Interviewer: A tryptophan stands out in a loop of this site, on a PEP-CTERM protein-sorting domain-containing protein from Verrucomicrobiota. We begin with a 63-residue minibinder.

The target: MKKLFLLLPLLTLGAIGVQAQGYVLESNVDVNIPSPWTDVPIYDALSGLPLGSSYYAQLYAGVAGINNDSLLTAVDAVDQYHAFLDAAPGDFLVGEVMINGVAVGATATLQVRVWPVTFASWAAAYSAALNDPSIHVGKSALFQQVLGAAGSNTAIAANPGFVTFTISSVPEPSAIGLGLLGFGMLLARRRR

The starting binder: SEERLKELQKEFYDLQLAFGNGGYSKNEKNKALTPEEKYELANELLKELKEIRKEEEKKKKKK

This is the structural model for those sequences.
Amino acid sequence: MKKLFLLLPLLTLGAIGVQAQGYVLESNVDVNIPSPWTDVPIYDALSGLPLGSSYYAQLYAGVAGINNDSLLTAVDAVDQYHAFLDAAPGDFLVGEVMINGVAVGATATLQVRVWPVTFASWAAAYSAALNDPSIHVGKSALFQQVLGAAGSNTAIAANPGFVTFTISSVPEPSAIGLGLLGFGMLLARRRR
Amino acid sequence: SEERLKELQKEFYDLQLAFGNGGYSKNEKNKALTPEEKYELANELLKELKEIRKEEEKKKKKK
């Protein structure tokens, strides 16, 4: 009785402390049988062409209800299999990944981000793109997904909240601001 | 062919499960793949899936 009583709290505490973490299948290709397979290709806005191996895709995740992109974190480390598939442009396959902080059966907020392979991260690519219109980046709309156990998930392409998007240059944030500042300085000079 | 399509879908899904940090593929060959080998195999499988889709759309246009 004493040992059983002590084991019961330990078992309960262990169960609470080891909730199964949720997984996501990081791919924009859904091959779930028996449905026809589908994909959600990603395109370059300027060329209109689907992306090839010059670009990475990476999933970002957070808890349910996030509406601010900056609160999401990358789900894995970027490597060469994050590159789009040249034989199937616009499509990527990374694989199944664990989402820290979101349990099986809970909802995650998800977003796909895309940038050139010459940069190690989204942040580096986005920073460079602010000053170089030849650098194209993009990110999907935020979407919600109930996470499954490892080995049981379909690809994010099966989620109707994940829609295709384009990559493009980042508009220079100061172009309008510089124009307004310059105009305001002209007005100030005229009054002197 | 419908049977080839289902075989490719199953193979591609198993490849999707073989990588990342889950590793729940039932195919020992796929579990042993390097990132480069996985990327190459993904290209091969998806290329064939897309060719079958093209042929099916071609048949629809002829009807």
């Amino acid at each position: 009785m004493k040992k059983l009583f002590l084991l019961l709290p330990l078992l309960t505490l262990g169960a609470i402390g080891v909730q199964a973490q949720g997984y996501v299948l990081e791919s924009n290709v859904d091959v779930n049988i028996p449905s026809p397979w589908t994909d959600v290709p990603i395109y370059d806005a300027l060329s209109g062409l689907p992306l090839g191996s010059s670009y990475y895709a990476q999933l970002y995740a957070g808890v349910a209800g996030i509406n601010n992109d900056s609160l999401l974190t990358a789900v894995d480390a970027v490597d060469q299999y994050h590159a789009f598939l040249d034989a199937a442009p616009g499509d990527f396959l990374v694989g199944e990944v664990m989402i820290n902080g979101v349990a099986v059966g809970a909802t995650a907020t998800l977003q796909v981000r895309v940038w050139p392979v010459t940069f190690a991260s989204w942040a580096a690519a986005y920073s460079a793109a602010l000053n170089d219109p030849s650098i194209h980046v993009g990110k999907s709309a935020l979407f919600q997904q109930v996470l499954g156990a490892a080995g049981s998930n379909t690809a994010i392409a099966a989620n109707p909240g994940f829609v295709t998007f384009t990559i493009s240059s980042v508009p220079e944030p100061s172009a309008i601001g510089l124009g307004l500042l310059g105009f305001g300085m002209l007005l100030a000079r005229r009054r002197r | 062919s419908e049977e080839r399509l289902k075989e490719l879908q199953k193979e591609f899904y198993d490849l999707q499960l073989a990588f990342g940090n889950g590793g729940y593929s039932k195919n020992e060959k796929n579990k042993a793949l390097t990132p480069e080998e996985k990327y190459e195999l993904a290209n091969e499988l998806l290329k064939e899936l897309k060719e079958i889709r093209k042929e099916e759309e071609k048949k629809k246009k002829k009807k």

How do they meet?

Designer: That tryptophan, target W37, touches both the binder's first and third helices, while a binder loop runs beside target E96. Every structure and binding verdict here is predicted, and none is measured.

Interviewer: What does the variant Q9I/Y39E do?

Designer: Binder Q9 hydrogen-bonds to the backbone of target V31 and S35, and binder Y39 rests on target A83, F84 and L85. The variant is a far poorer predicted binder than the start, with no reliable placement. Isoleucine cannot make those side-chain bonds, and glutamate brings charge to a nonpolar patch; either could be responsible.

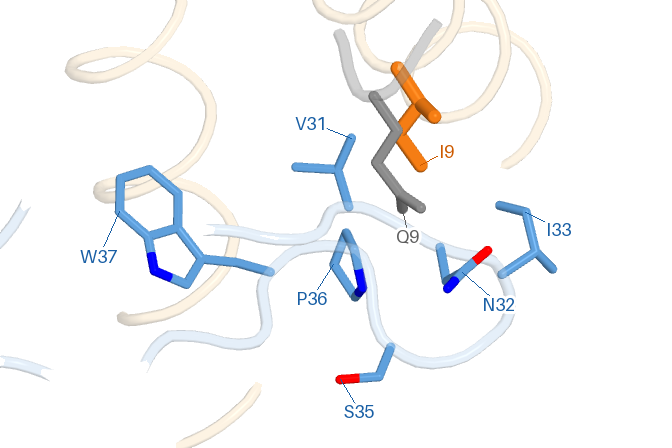
Q9I near target V31, S35 and W37, with the old side chain gray, the new one orange and target residues blue. The close-ups each come from a single predicted structure, whose polar contacts are dashed; the text goes by what most predictions agree on, which may be fewer bonds.

Interviewer: And G22K/P35H/Y39L/R53M?

Designer: Binder G22 grazes target E96, P35 meets target Q80 and Y81, Y39 covers the L85 patch, and R53 pairs with target D39. This underperforms in silico. H35 adds hydrogen bonds to target Y81, but L39 leaves its patch and M53 keeps W37 without the salt bridge. Those losses probably outweigh the gain.

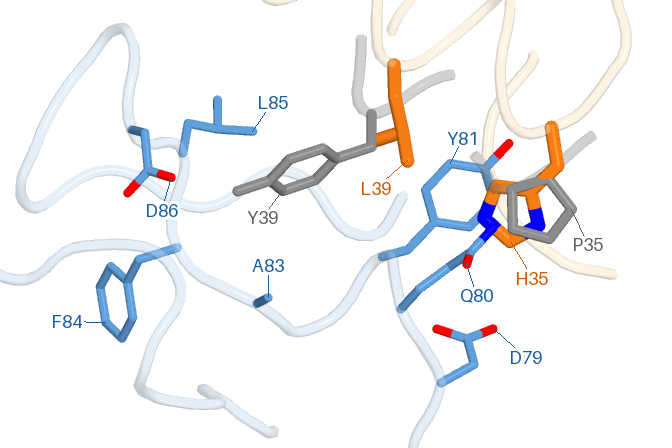
Y39L and P35H beside target Q80, Y81, F84 and L85.

Interviewer: What about A42V alone?

Designer: Binder A42 sits against target L85 and L93. The variant is level with the start in silico and is not kept. Valine touches the same leucines, so its extra bulk seems tolerated but unrewarded.

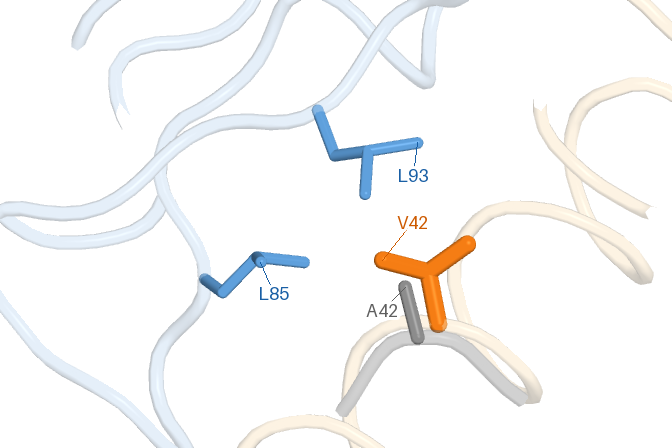
A42V with target L85 and L93.

Interviewer: How does F12Y/L15E/L46K/L49V fare?

Designer: Binder F12, L15 and L46 share a nonpolar surface including target V29 and L93, and L46 and L49 touch W37. It underperforms badly in silico, and no dependable pose emerges. Burying new charges is a plausible cause, though no substitution is isolated.

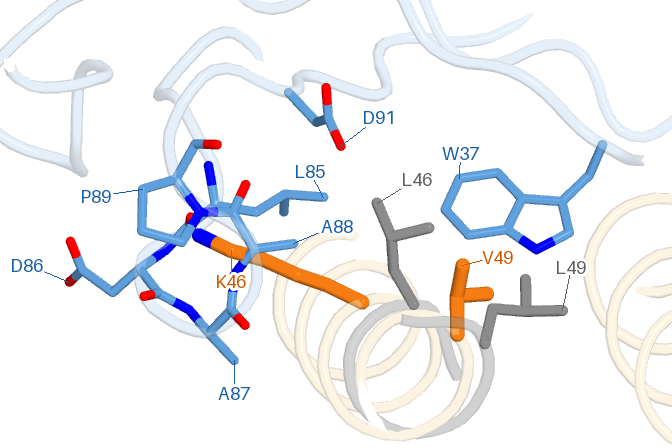
L46K and L49V laid onto the earlier design's pose, near target W37, A88 and D91.

Interviewer: And L5E/K10Q/A42K/L49R?

Designer: Binder L5 and K10 only brush the target, while A42 meets its leucines and L49 its tryptophan. The result is a much poorer predicted binder, with its position uncertain. Long, charged side chains at 42 and 49 may suit those greasy neighbors poorly.

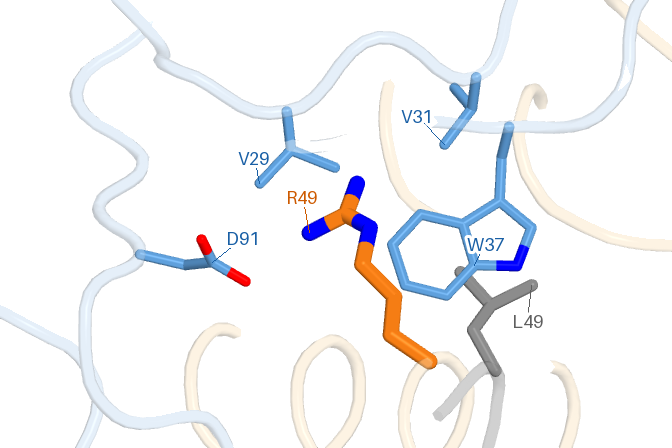
L49R laid onto the earlier design's pose, near target V31 and W37.

Interviewer: What happens with L15V/N21Y/P35L/K50L?

Designer: Binder L15 touches target L93, N21 skims the E96 region, and P35 meets Y81. Binder K50 lies on target W37, forms salt bridges with D39 and D91, and bonds to the P89 backbone. In silico, the variant underperforms by a wide margin. Y21 reaches target Y23, but V15 and L35 lose steady contact, and L50 keeps only nonpolar packing. The losses likely add up.

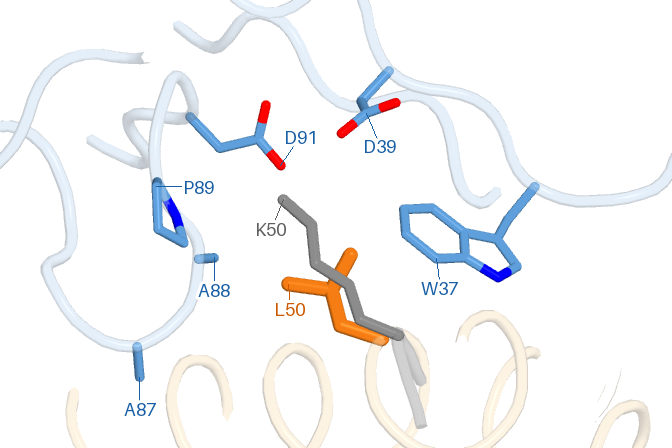
K50L among target W37, D39, P89 and D91.

Interviewer: What of Y13F/K50N?

Designer: Binder Y13 leans on target L25 and V31 and bonds to the N153 backbone; K50 has its salt bridges. This is a far poorer predicted binder, without a trustworthy pose. The hydroxyl and the positive charge vanish together, so their effects cannot be separated.

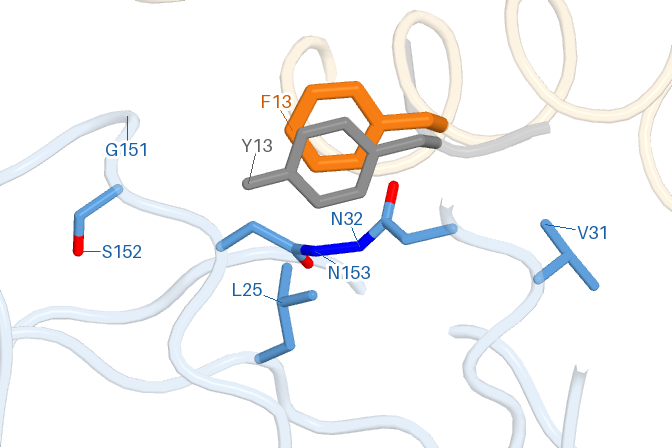
Y13F near target L25, V31 and N153.

Interviewer: And L49I by itself?

Designer: Binder L49 rests on target W37. The isomer underperforms in silico. I49 leaves the tryptophan and merely grazes target V31, and binder Q9 loses W37 too. Branching next to the backbone probably gives the wrong shape to reach the ring.

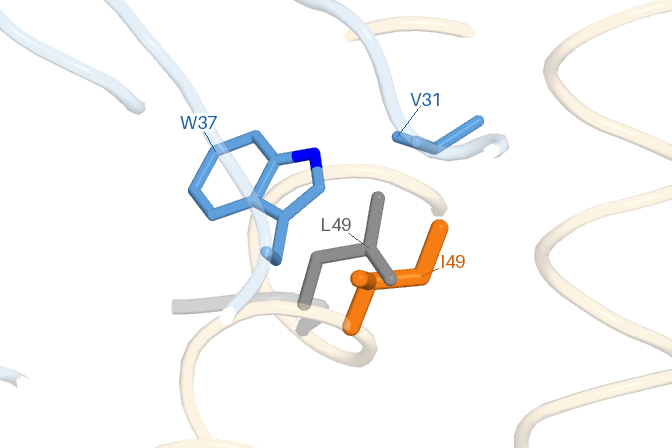
L49I beside target V31 and W37.

Interviewer: How about L46F/K50G?

Designer: Binder L46 nestles among target V29, W37, A88 and D91, beside K50's salt bridges. The variant is about as good a predicted binder as the start, which remains the running best. G50 gives up the bridges, while F46 keeps V29, W37 and A88 and adds L85 and A87. Broader packing may offset the loss, so the lysine is not indispensable.

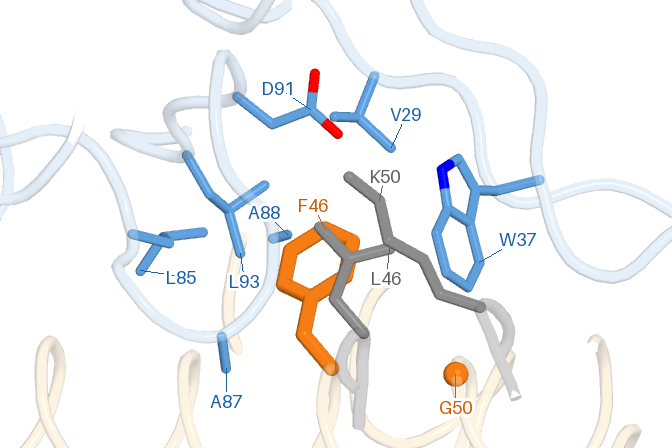
L46F and K50G near target W37, L85, A87 and D91.

Interviewer: And L46P?

Designer: It replaces the same leucine, in the middle of the third helix, and makes a poorer predicted binder. P46 retains only target A88, and binder K50 loses W37 and D39. Proline is short and lacks the backbone NH a helix uses, so it may disturb its neighbors too.

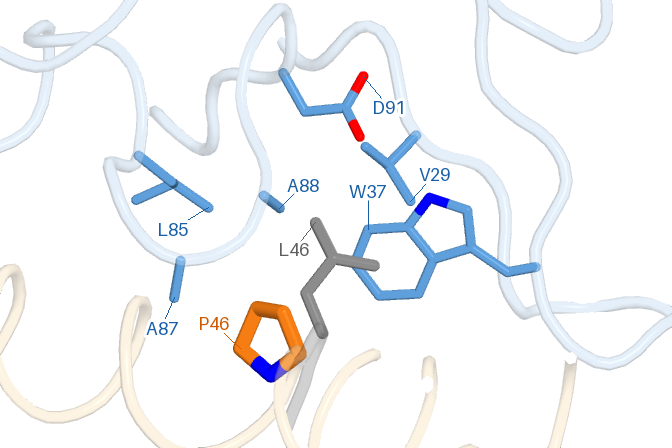
L46P near target V29, W37 and A88.

Interviewer: What does L49K/K50E do?

Designer: Both binder residues lie on target W37, with K50 also pairing with the aspartates. The variant underperforms heavily in silico. K49 still touches the ring, but E50 has no stable contact. Repulsion from target D39 and D91 is a likely contributor.

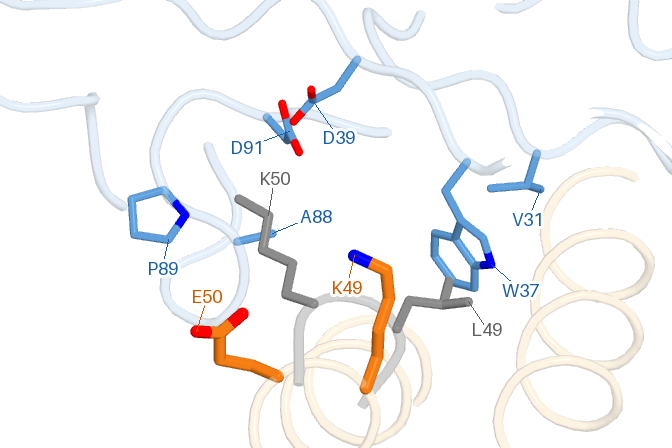
K50E and L49K near target W37, D39 and D91.

Interviewer: And Q16Y/K38A?

Designer: Binder Q16 fits against target L25 and L93 and hydrogen-bonds to S27 and the V29 backbone; K38 has no lasting contact. This is a much poorer predicted binder, with no convincing placement. A bulky ring may not fit the glutamine's space, though K38A could contribute.

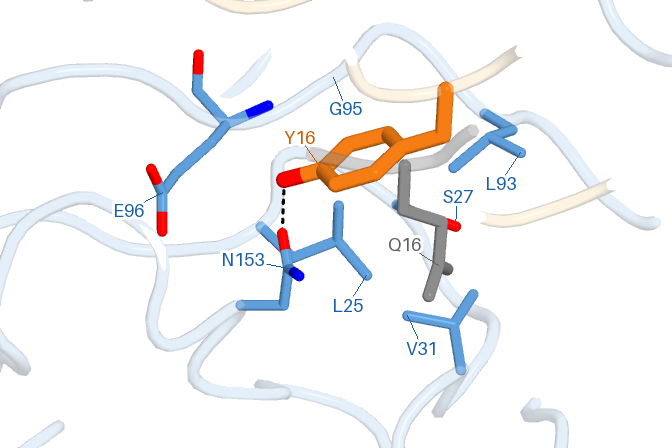
Q16Y among target L25, S27, L93 and E96.

Interviewer: How does F19M/Y39F compare?

Designer: Binder F19 touches target Y81 and pairs backbones with E96, while Y39 bonds to the F84 backbone. The variant outperforms the start in silico and becomes the running best. M19 turns to target L93, F39 takes up Y81 while keeping L85, and binder G22 gains a backbone bond to E96. The pair may share out this nonpolar surface better.

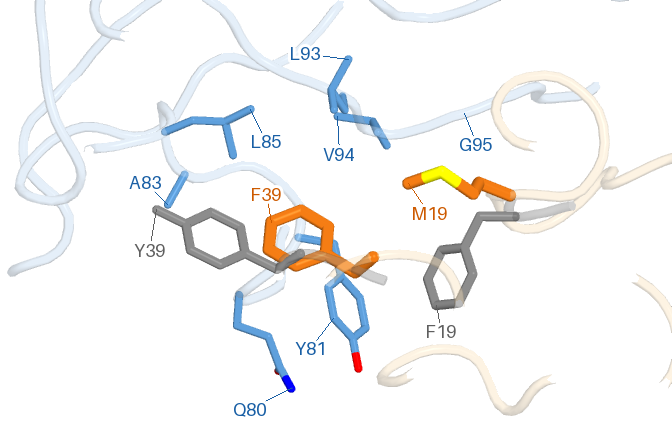
Y39F and F19M near target Y81, L85 and L93.

Interviewer: And N43Q on top of that?

Designer: In the running best, binder N43 touches target L85. The variant is a better predicted binder and is carried forward. Q43 touches the same leucine, so the contacts do not explain the gain. Glutamine's greater liking for helices might help.

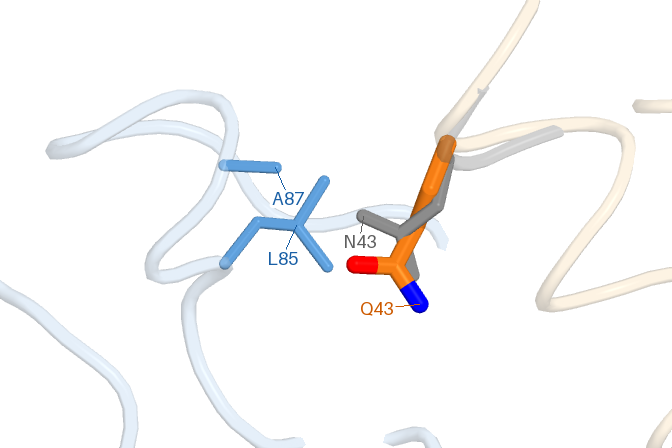
N43Q beside target L85 and A87.

Interviewer: What about L46I?

Designer: Binder L46 now meets target V29, W37, A88 and L93. Against the running best, this underperforms in silico. Like proline, isoleucine keeps only A88. Leucine and phenylalanine carry their bulk farther from the backbone, which this pocket seems to need.

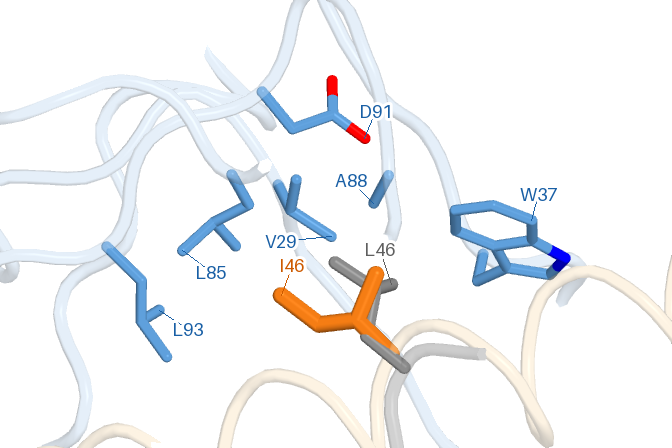
L46I near target V29, W37, A88 and L93.

Interviewer: And F12L/Y13Q/Y24A/A42G?

Designer: Binder F12 covers target V29, V31 and L93, Y13 meets L25 and N153, Y24 lies on A150 and G151, and A42 brushes L93. The variant outperforms in silico, becoming the running best. L12 keeps target V31 and L93, Q13 hydrogen-bonds to N32 and N153, A24 keeps A150, and G42 still skims L93. Binder Q16 loses its bonds to target S27 and V29 but regains L93 and the E96 backbone. Smaller side chains may let the helix settle differently, though none earns individual credit.

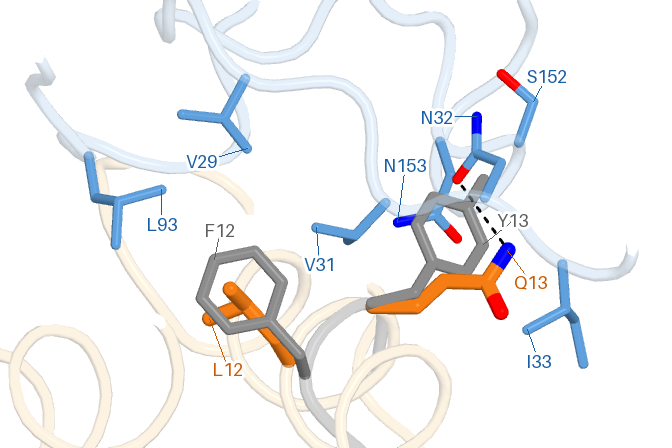
Y13Q and F12L near target V31, N32, L93 and N153.

Interviewer: What does Q13Y/R53Q do?

Designer: Binder Q13 bonds to those target asparagines, while R53 lies on target W37, bonds to its backbone and pairs with D39. The variant is a far poorer predicted binder than the running best. Y13 touches the asparagines without hydrogen bonds, and Q53 hardly reaches W37. Earlier running bests carry tyrosine at 13, so losing the arginine may matter considerably, but the two are not separated.

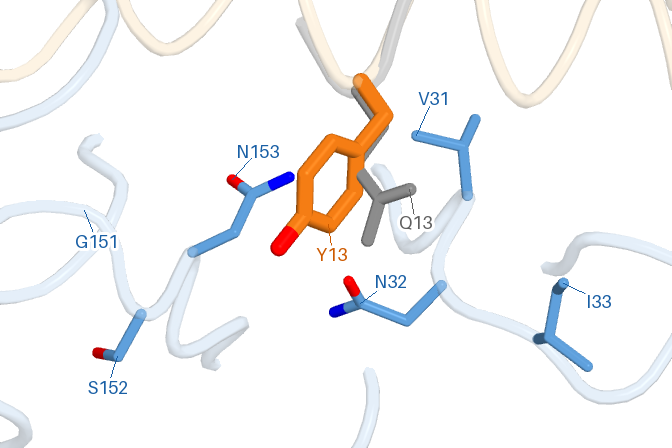
Q13Y near target N32 and N153.

Interviewer: Which design comes out best overall?

Designer: The one combining F19M/Y39F, N43Q and F12L/Y13Q/Y24A/A42G. It is a far better predicted binder than the start, with a confidently modelled interface.

Its sequence: SEERLKELQKELQDLQLAMGNGGASKNEKNKALTPEEKFELGQELLKELKEIRKEEEKKKKKK

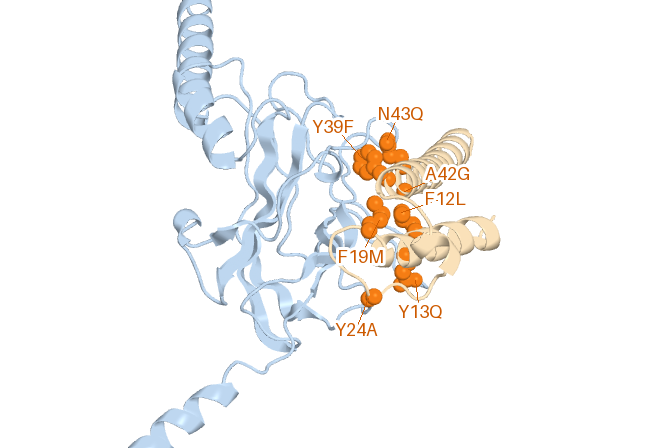
The whole final complex, with the target pale blue, the binder pale orange and side chains that differ from the start as orange spheres.

Interviewer: So what does this target want from a binder?

Designer: The predictions favor surrounding target W37, with leucine at binder 46 and 49 and long, positive side chains at 50 and 53 that lie on the ring and reach the nearby aspartates. Phenylalanine at 46 with glycine at 50 also holds up.

On the first helix, they favor glutamine at 9 and 13 for hydrogen bonds to the target's loops, glutamine at 16 against L25 and L93, and leucine at 12 against V31 and L93. Binder M19 covers target L93, and the loop from 19 to 22 pairs backbones with the strand carrying V94 and E96. Binder F39 and Q43 cover target L85, and position 42 can stay small. Many of these preferences come from grouped substitutions, so they are tentative.

The predictions disfavor isoleucine at 46 or 49 and proline at 46. With less certainty, they also argue against a ring at 16, an acid at 50, an uncharged residue at 53, and new charges against the target's nonpolar patches.